# Mutating a nanobody against a DUF721 protein

Target, a DUF721 domain-containing protein from Bacteroidota: MIEMENRDVPERKEKKISDVIQRVYNKYRITQKMDEIELVKVWEDIVGELISRHTSSISMKGKTLYVTFDQAPLKNEMFLQKELIIKAVNERMGEGFLKKIFIG

Starting nanobody: DVQLVESGGGLVNPGGSLRLSCAASGRPFSFLSFGWFRQAPGKEREFVVAIDPDGNTYDAVSLEGRFTISRDNAKNTVYLQINSLRPEDTAVYYCASGFFIRLRGLIPPENFNYWGQGTLVTVSS

Here is the predicted structure of the unmutated complex.
């Protein structure tokens, strides 16, 4: 019994469809306004549960994050840490995602 | 400014235990992270343990869980419990505080903004 020989088809380098869609989705998501639920989740991932519970409001307009807190000592500490907050958000979301933070 | 004052250092026998305290003042204790570092003579300052505002703890793997950090927000105090002391644990122990202390799974000393003056622990040979 002779086994039939399979010809190798030249292997083409194809990008996985999932990889291309993911790259486009990530770029599209970076340029769109984030809904409030996702922004709250990202915030909690960065600052932790305790600080998130004491965040009275959070929103984003353009590349500026607007946050308020229900305790003055927390507000003052977050104000002193503005540059670290921006760095942490951009490490999580991508370079250039956030440029400013306003603490009301 | 945060002010940190360590206490509880001293001379101990090998195999003993010791509890160090770090009293913090000047800023809201409950929103800060704290860490313990140590520096043996002639060596670089090394990370020991840390605790964040949510109570998560992080420890140096090489220390085999012999070092436990805790915090008491009501007393504005952080503790370091050291068990099974060895002569190589002889060092000055520093309390440190910061806000965002982790970076990509690491806890570099540069992320700590405030440092105590240290307390000496000597484990006899």
């Amino acid at each position: 019994m002779i086994e039939m020989e399979n010809r190798d088809v030249p292997e083409r380098k194809e990008k996985k469809i999932s990889d291309v869609i993911q790259r486009v989705y990530n770029k599209y998501r970076i340029t769109q306004k984030m809904d409030e639920i996702e922004l709250v989740k990202v915030w909690e991932d960065i600052v932790g549960e305790l600080i998130s519970r004491h965040t009275s409001s959070i929103s984003m307009k353009g590349k500026t994050l607007y946050v308020t807190f229900d305790q003055a000592p927390l507000k003052n500490e977050m104000f002193l840490q503005k540059e670290l907050i921006i760095k942490a958000v951009n490490e999580r979301m991508g370079e250039g995602f956030l440029k400013k933070i306003f603490i009301g | 400014d945060v002010q940190l004052v360590e206490s509880g250092g001293g001379l101990v026998n090998p195999g003993g235990s010791l509890r160090l305290s770090c009293a913090a003042s000047g800023r809201p204790f409950s929103f800060l992270s704290f860490g313990w570092f140590r520096q043996a003579p002639g060596k670089e300052r090394e990370f020991v343990v840390a605790i964040d505002p949510d109570g998560n703890t992080y420890d140096a793997v090489s220390l085999e869980g012999r070092f436990t950090i805790s915090r008491d927000n009501a007393k504005n105090t952080v503790y370091l419990q050291i068990n099974s002391l060895r002569p190589e644990d002889t060092a000055v122990y520093y309390c440190a505080s910061g806000f965002f202390i982790r970076l990509r799974g690491l806890i570099p000393p540069e992320n700590f903004n405030y440092w105590g003056q240290g307390t000496l622990v000597t484990v006899s040979s």

The site was largely helical, with hydrophobic target residues such as Leu50, Ile51, Leu74, Met78 and Leu84 alongside acidic Glu49 and Glu77. All three of the binder's CDR loops touched it.

Every structure and outcome here was predicted by a model, and none was verified by experiment. Numbering runs sequentially along each chain, without an antibody scheme. Mutations are always in the binder, and each step started from the parent sequence, the best design up to then.

## 1. Asp54 to Phe, Asn113 to Glu

Asp54 in CDR2 hydrogen-bonded to the backbone of target Glu49 and Leu50, while Asn113 in CDR3 grazed target Gln81. Against the parent sequence, predicted binding was far weaker. The variant could not be placed reliably, but phenylalanine's inability to make those bonds is a plausible cause.

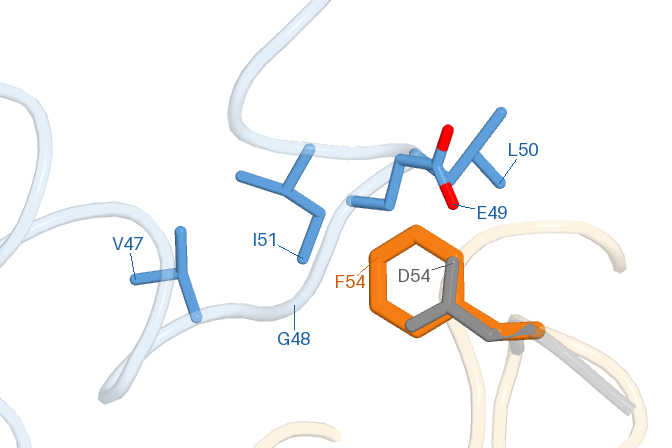
Asp54 to Phe on the earlier pose near target Glu49 and Leu50, with the old side chain gray, the new orange and target residues blue. Here and below, any dashes link polar atoms that lie close in one sampled model; the discussion ignores those that don't recur across predictions.

## 2. Ser30 to Trp, Asp54 to Asn

Ser30 in CDR1 brushed target Leu50, whose backbone Asp54 bonded to. Predicted binding deteriorated versus the parent sequence. No dependable pose emerged, leaving open whether the added bulk or the lost charge mattered.

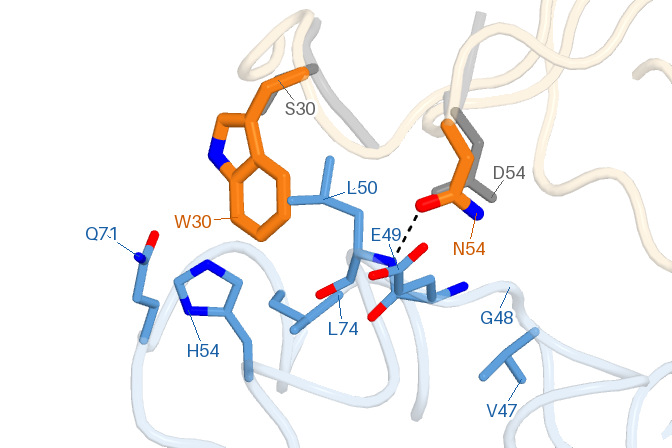
Ser30 to Trp and Asp54 to Asn, near target Glu49, Leu50 and His54.

## 3. Phe99 to Ile

Phe99 in CDR3 lay against target Ile51, Glu77, Met78 and Gln81. Per the model, the mutation probably enhanced recognition greatly, and it was kept. Ile99 retained those partners and added target Leu74, while binder Arg27, Pro53 and Phe100 also gained contacts. The smaller, branched side chain may have let the loops settle closer.

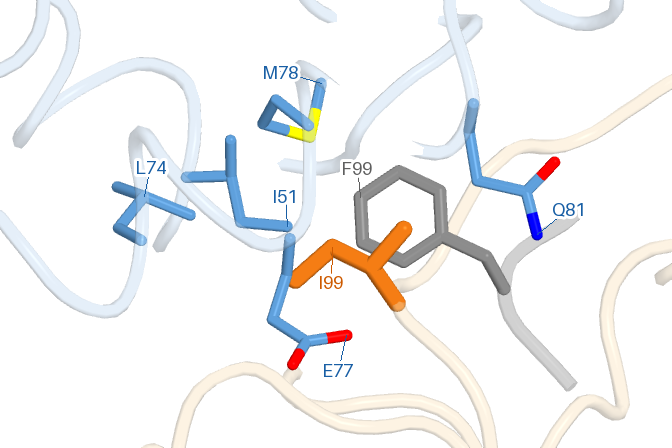
Phe99 to Ile among target Ile51, Leu74 and Met78.

## 4. Leu103 to Tyr, Glu110 to Asp

In CDR3, Leu103 rested on target Lys87, Ala88 and Glu91, and Glu110 skimmed target Gln81 and Lys87. The pair made for a worse predicted binder. Tyr103 added target Leu84, but Asp110 no longer reached Lys87. Shortening the acid may have weakened a charge attraction.

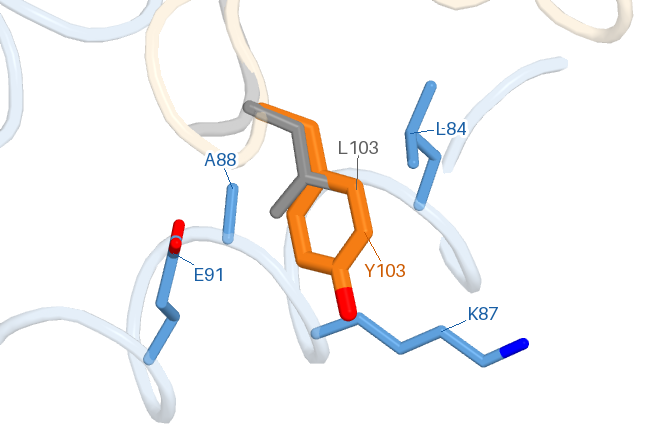
Leu103 to Tyr beside target Leu84, Lys87, Ala88 and Glu91.

## 5. Ile101 to Leu

Ile101 in CDR3 sat against target Gln81, Leu84 and Ile85. The mutation was predicted to weaken binding sharply. Leu101 found no lasting contact, the pose shifted, and binder Arg102 lost its hydrogen bond to the backbone of target Asp45. Since the two side chains are isomers, the fit probably depended on where they branch.

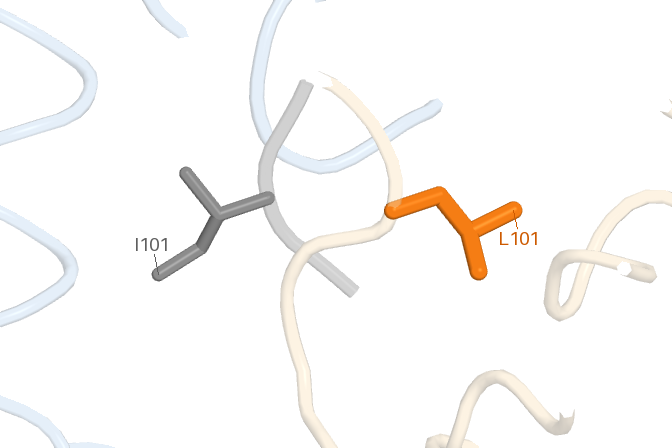
Ile101 to Leu, with the old binder laid onto the new pose.

## 6. Pro28 to Ala, Phe100 to Ser

Pro28 in CDR1 touched target Pro73 and Glu77, and Phe100 in CDR3 touched target Val47 and Gly48. Modelled binding was stronger than the parent sequence's, and both mutations were carried forward. Ala28 kept Pro73 and Ser100 made only glancing contacts, but binder Leu32 and Glu110 now met target Glu77 and Leu84, respectively. Trimming either side chain may have helped other residues approach.

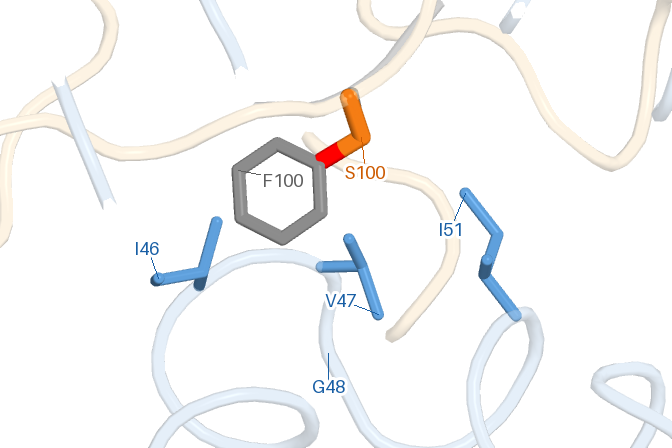
Phe100 to Ser near target Ile46, Val47, Gly48 and Ile51.

## 7. Ile99 to Leu, Tyr114 to Arg

Ile99's partners included target Ile51 and Leu74, and Tyr114 in CDR3 hydrogen-bonded to target Glu77. Computed binding fell relative to the parent sequence. Arg114 formed a salt bridge with Glu77, but Leu99 lost Ile51 and Leu74, suggesting a poorer fit to that hydrophobic patch.

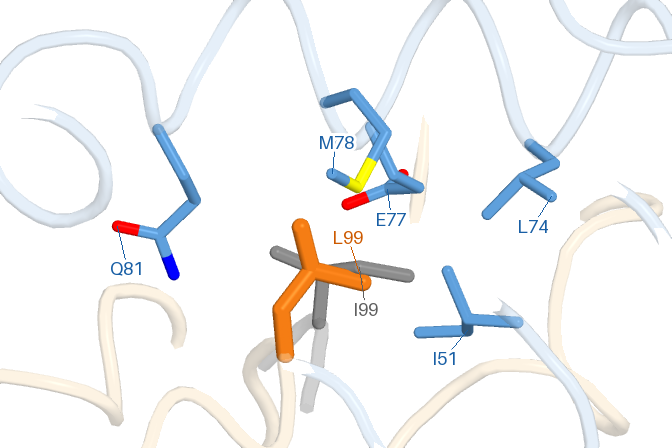
Ile99 to Leu among target Ile51, Leu74 and Met78.

## 8. Ser30 to Phe, Ile101 to Tyr

Ser30 lay at the edge of target Leu50, while Ile101 nestled among target Met78, Gln81, Leu84 and Ile85. Per the model, the pair probably impaired recognition severely. Phe30 leaned on Leu50, but the pose shifted and Tyr101 merely grazed target Ile46. Its ring was likely too large for isoleucine's place.

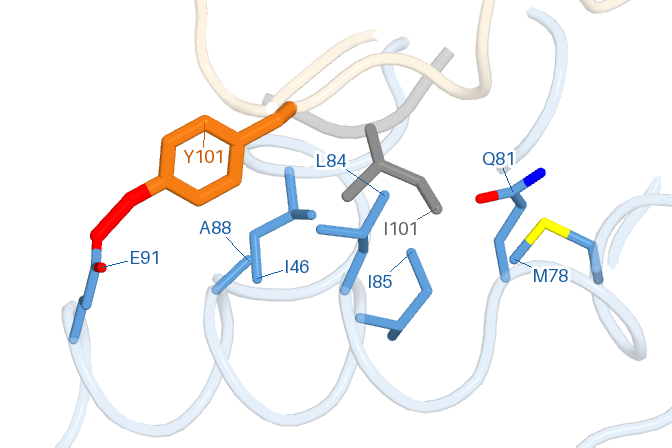
Ile101 to Tyr, with target Ile46, Met78, Leu84 and Ile85.

## 9. Asp54 to His, Glu110 to Arg

Asp54 bonded to the backbone of target Glu49 and Leu50, and Glu110 formed a salt bridge with target Lys87. The mutations made for a far worse predicted binder. The new histidine kept only the Leu50 bond, and Arg110 had no stable contact, perhaps repelled by Lys87. Either loss could have been responsible.

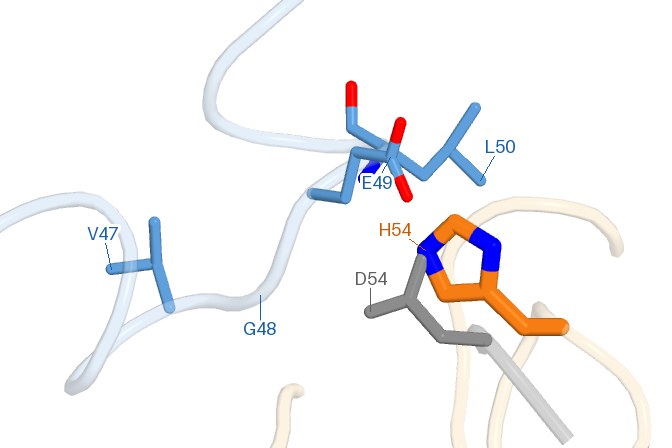
Asp54 to His beside target Gly48, Glu49 and Leu50.

## 10. Gly98 to Val

Gly98 in CDR3 had no consistent target contact. The mutation was predicted to weaken binding. Val98 reached target Leu84, but the pose moved, separating binder Ile99 from target Leu74 and binder Ile101 from target Gln81. Glycine may have allowed a loop shape that valine could not.

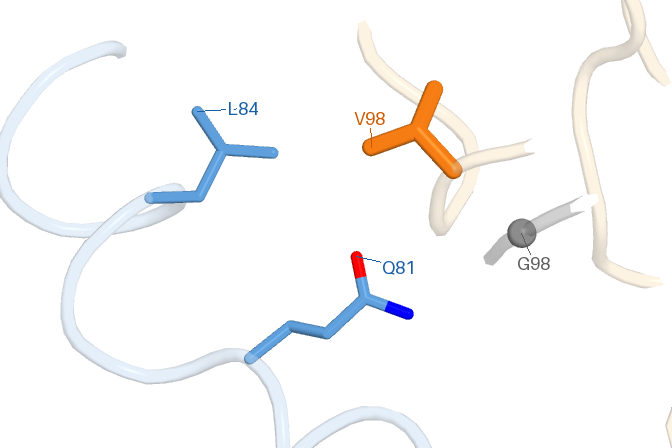
Gly98 to Val near target Gln81 and Leu84.

## 11. Ser100 to Ile, Arg102 to Tyr

Ser100 scarcely met the target, while neighboring Arg102 hydrogen-bonded to the backbone of target Asp45 and Ile46. Compared with the parent sequence, predicted binding was weaker. In a shifted pose, Ile100 lay on target Leu84 and Ile85, and Tyr102 on target Met4. Losing the backbone bonds probably contributed.

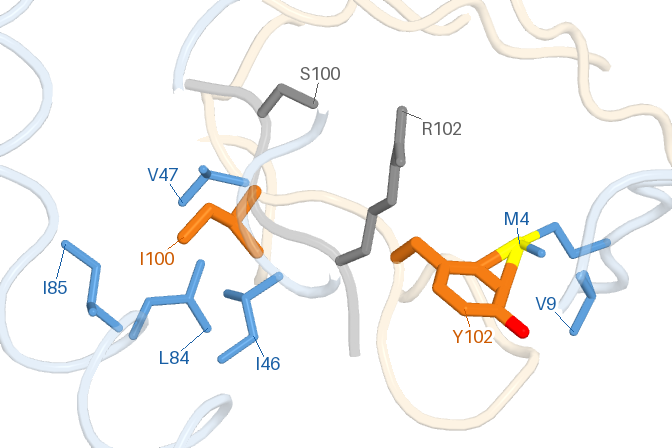
Ser100 to Ile and Arg102 to Tyr on the new pose, with target Met4, Ile46, Leu84 and Ile85.

## 12. Leu103 to Tyr, Tyr114 to Phe

Leu103 covered target Lys87, Ala88 and Glu91, and Tyr114 bonded to target Glu77. Modelled binding deteriorated versus the parent sequence. Tyr103 kept the same partners, whereas Phe114 moved to target Leu80. The missing hydroxyl and its hydrogen bond were a plausible cause.

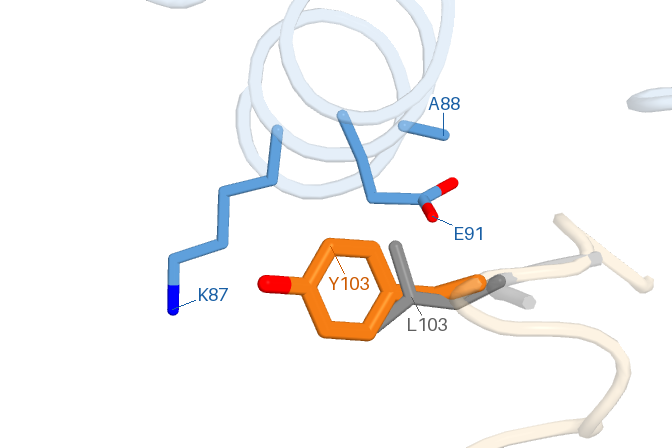
Leu103 to Tyr against target Lys87, Ala88 and Glu91.

## 13. Ser30 to Ile, Pro53 to Ala

Both residues met target Leu50, Ser30 faintly and Pro53 in CDR2 more fully. Per the model, the pair probably enhanced recognition, and both joined the parent sequence. Ile30 now pressed on Leu50 while Ala53 drew back. Better hydrophobic cover from CDR1 may have outweighed losses elsewhere, including binder Ile99's contact with target Leu74.

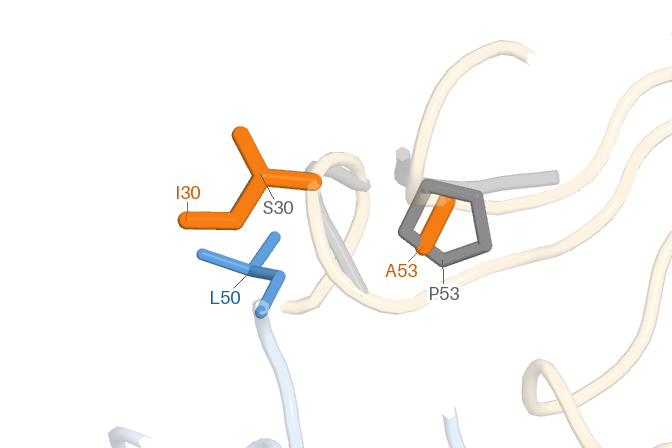
Ser30 to Ile and Pro53 to Ala around target Leu50.

## 14. Arg27 to Gly, Ala53 to Ile

Arg27 in CDR1 rested on target Pro73, and Ala53 just reached target Leu50. The pair made for a much worse binder in the model. Gly27 lost contact, although Ile53 engaged target Gly48, Leu50 and Ile51. A looser CDR1 or crowding at position 53 could explain the drop.

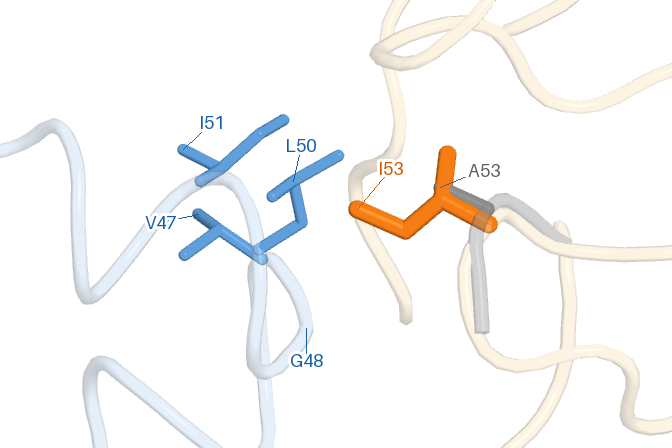
Ala53 to Ile on the new pose, near target Gly48, Leu50 and Ile51.

## 15. Leu103 to Tyr, Asn111 to Glu

Leu103 still lay on target Lys87, Ala88 and Glu91, and Asn111 in CDR3 brushed target Gln81 and Leu84. The pair was predicted to leave binding about unchanged and was not kept. Tyr103 held the same partners, and Glu111's backbone bonded to Gln81. Tyrosine seemed tolerated, pointing toward its companion mutations in steps 4 and 12.

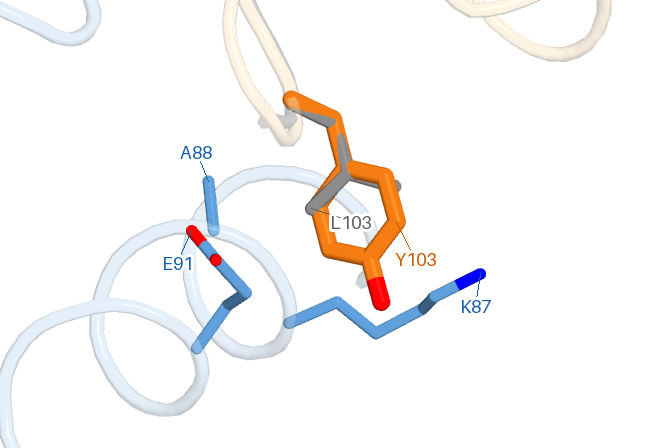
Leu103 to Tyr beside target Lys87, Ala88 and Glu91.

## 16. Leu32 to His, Arg102 to Val

Leu32 in CDR1 touched target Glu77, and Arg102 lay along target Ile46, their backbones hydrogen-bonded. Predicted binding was weaker than the parent sequence's. His32 bonded to Glu77, while Val102 kept the backbone bond but lost the packing, perhaps because it was too short.

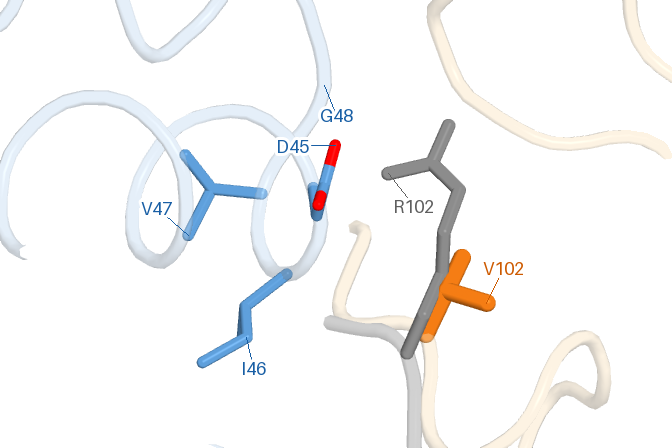
Arg102 to Val near target Asp45 and Ile46.

## 17. Tyr114 to Arg

Tyr114 touched and hydrogen-bonded to target Glu77. Computed binding held roughly steady, and the parent sequence stayed. Arg114's salt bridge with Glu77 was apparently a fair exchange, making Ile99 to Leu the likelier problem in step 7.

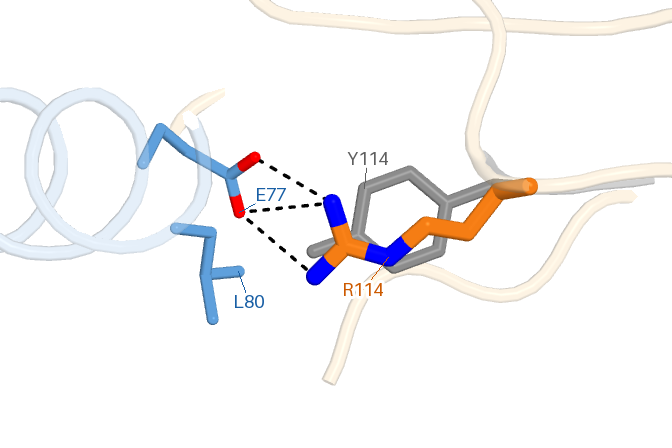
Tyr114 to Arg near target Glu77 and Leu80.

## 18. Phe31 to Ile, Leu103 to Ile

Phe31 in CDR1 spanned target Leu50, Ile51, His54, Gln71 and Leu74, and Leu103 met target Lys87, Ala88 and Glu91. Per the model, the pair probably impaired recognition. Ile103 kept its partners, but Ile31 lost Leu50, His54 and Gln71 while gaining target Glu77, suggesting that the ring's breadth mattered.

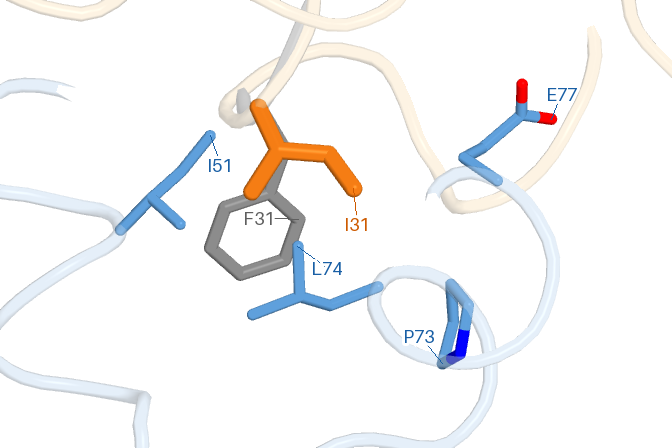
Phe31 to Ile on the new pose, with target Ile51, Leu74 and Glu77.

## The resulting design

The best design, predicted to bind far better than the start, combined Pro28 to Ala, Ser30 to Ile, Pro53 to Ala, Phe99 to Ile and Phe100 to Ser.

Final sequence: DVQLVESGGGLVNPGGSLRLSCAASGRAFIFLSFGWFRQAPGKEREFVVAIDADGNTYDAVSLEGRFTISRDNAKNTVYLQINSLRPEDTAVYYCASGISIRLRGLIPPENFNYWGQGTLVTVSS

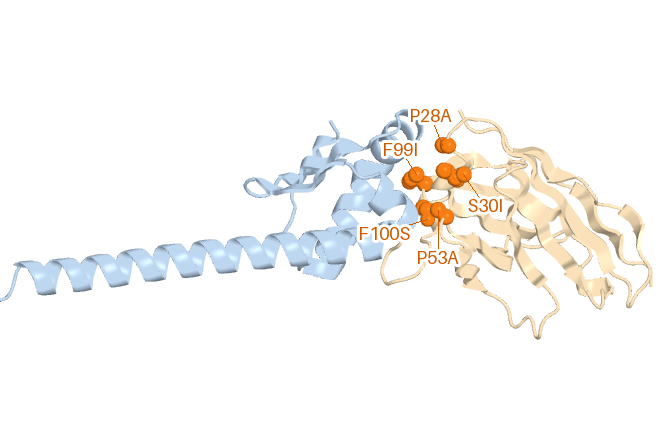
The final complex, with the target pale blue, the binder pale orange and changed side chains as orange spheres.

## What the target wants

The predictions favor closely fitted hydrophobic side chains on the target's helices. The clearest cases, each tested alone, are binder Ile99 against target Ile51 and Met78, and binder Ile101 against target Leu84 and Ile85. Paired mutations also suggest an aliphatic residue at binder position 30, an aromatic at 31, and small residues at 28, 53 and 100.

Around this core, they favor binder Asp54 and Arg102 bonding to the target's backbone, binder Glu110 facing target Lys87, and tyrosine or arginine at 114 facing target Glu77. They argue against replacing Asp54 or Gly98, reshaping Ile101, or adding bulk merely to gain a contact, since new contacts often came at the expense of existing ones.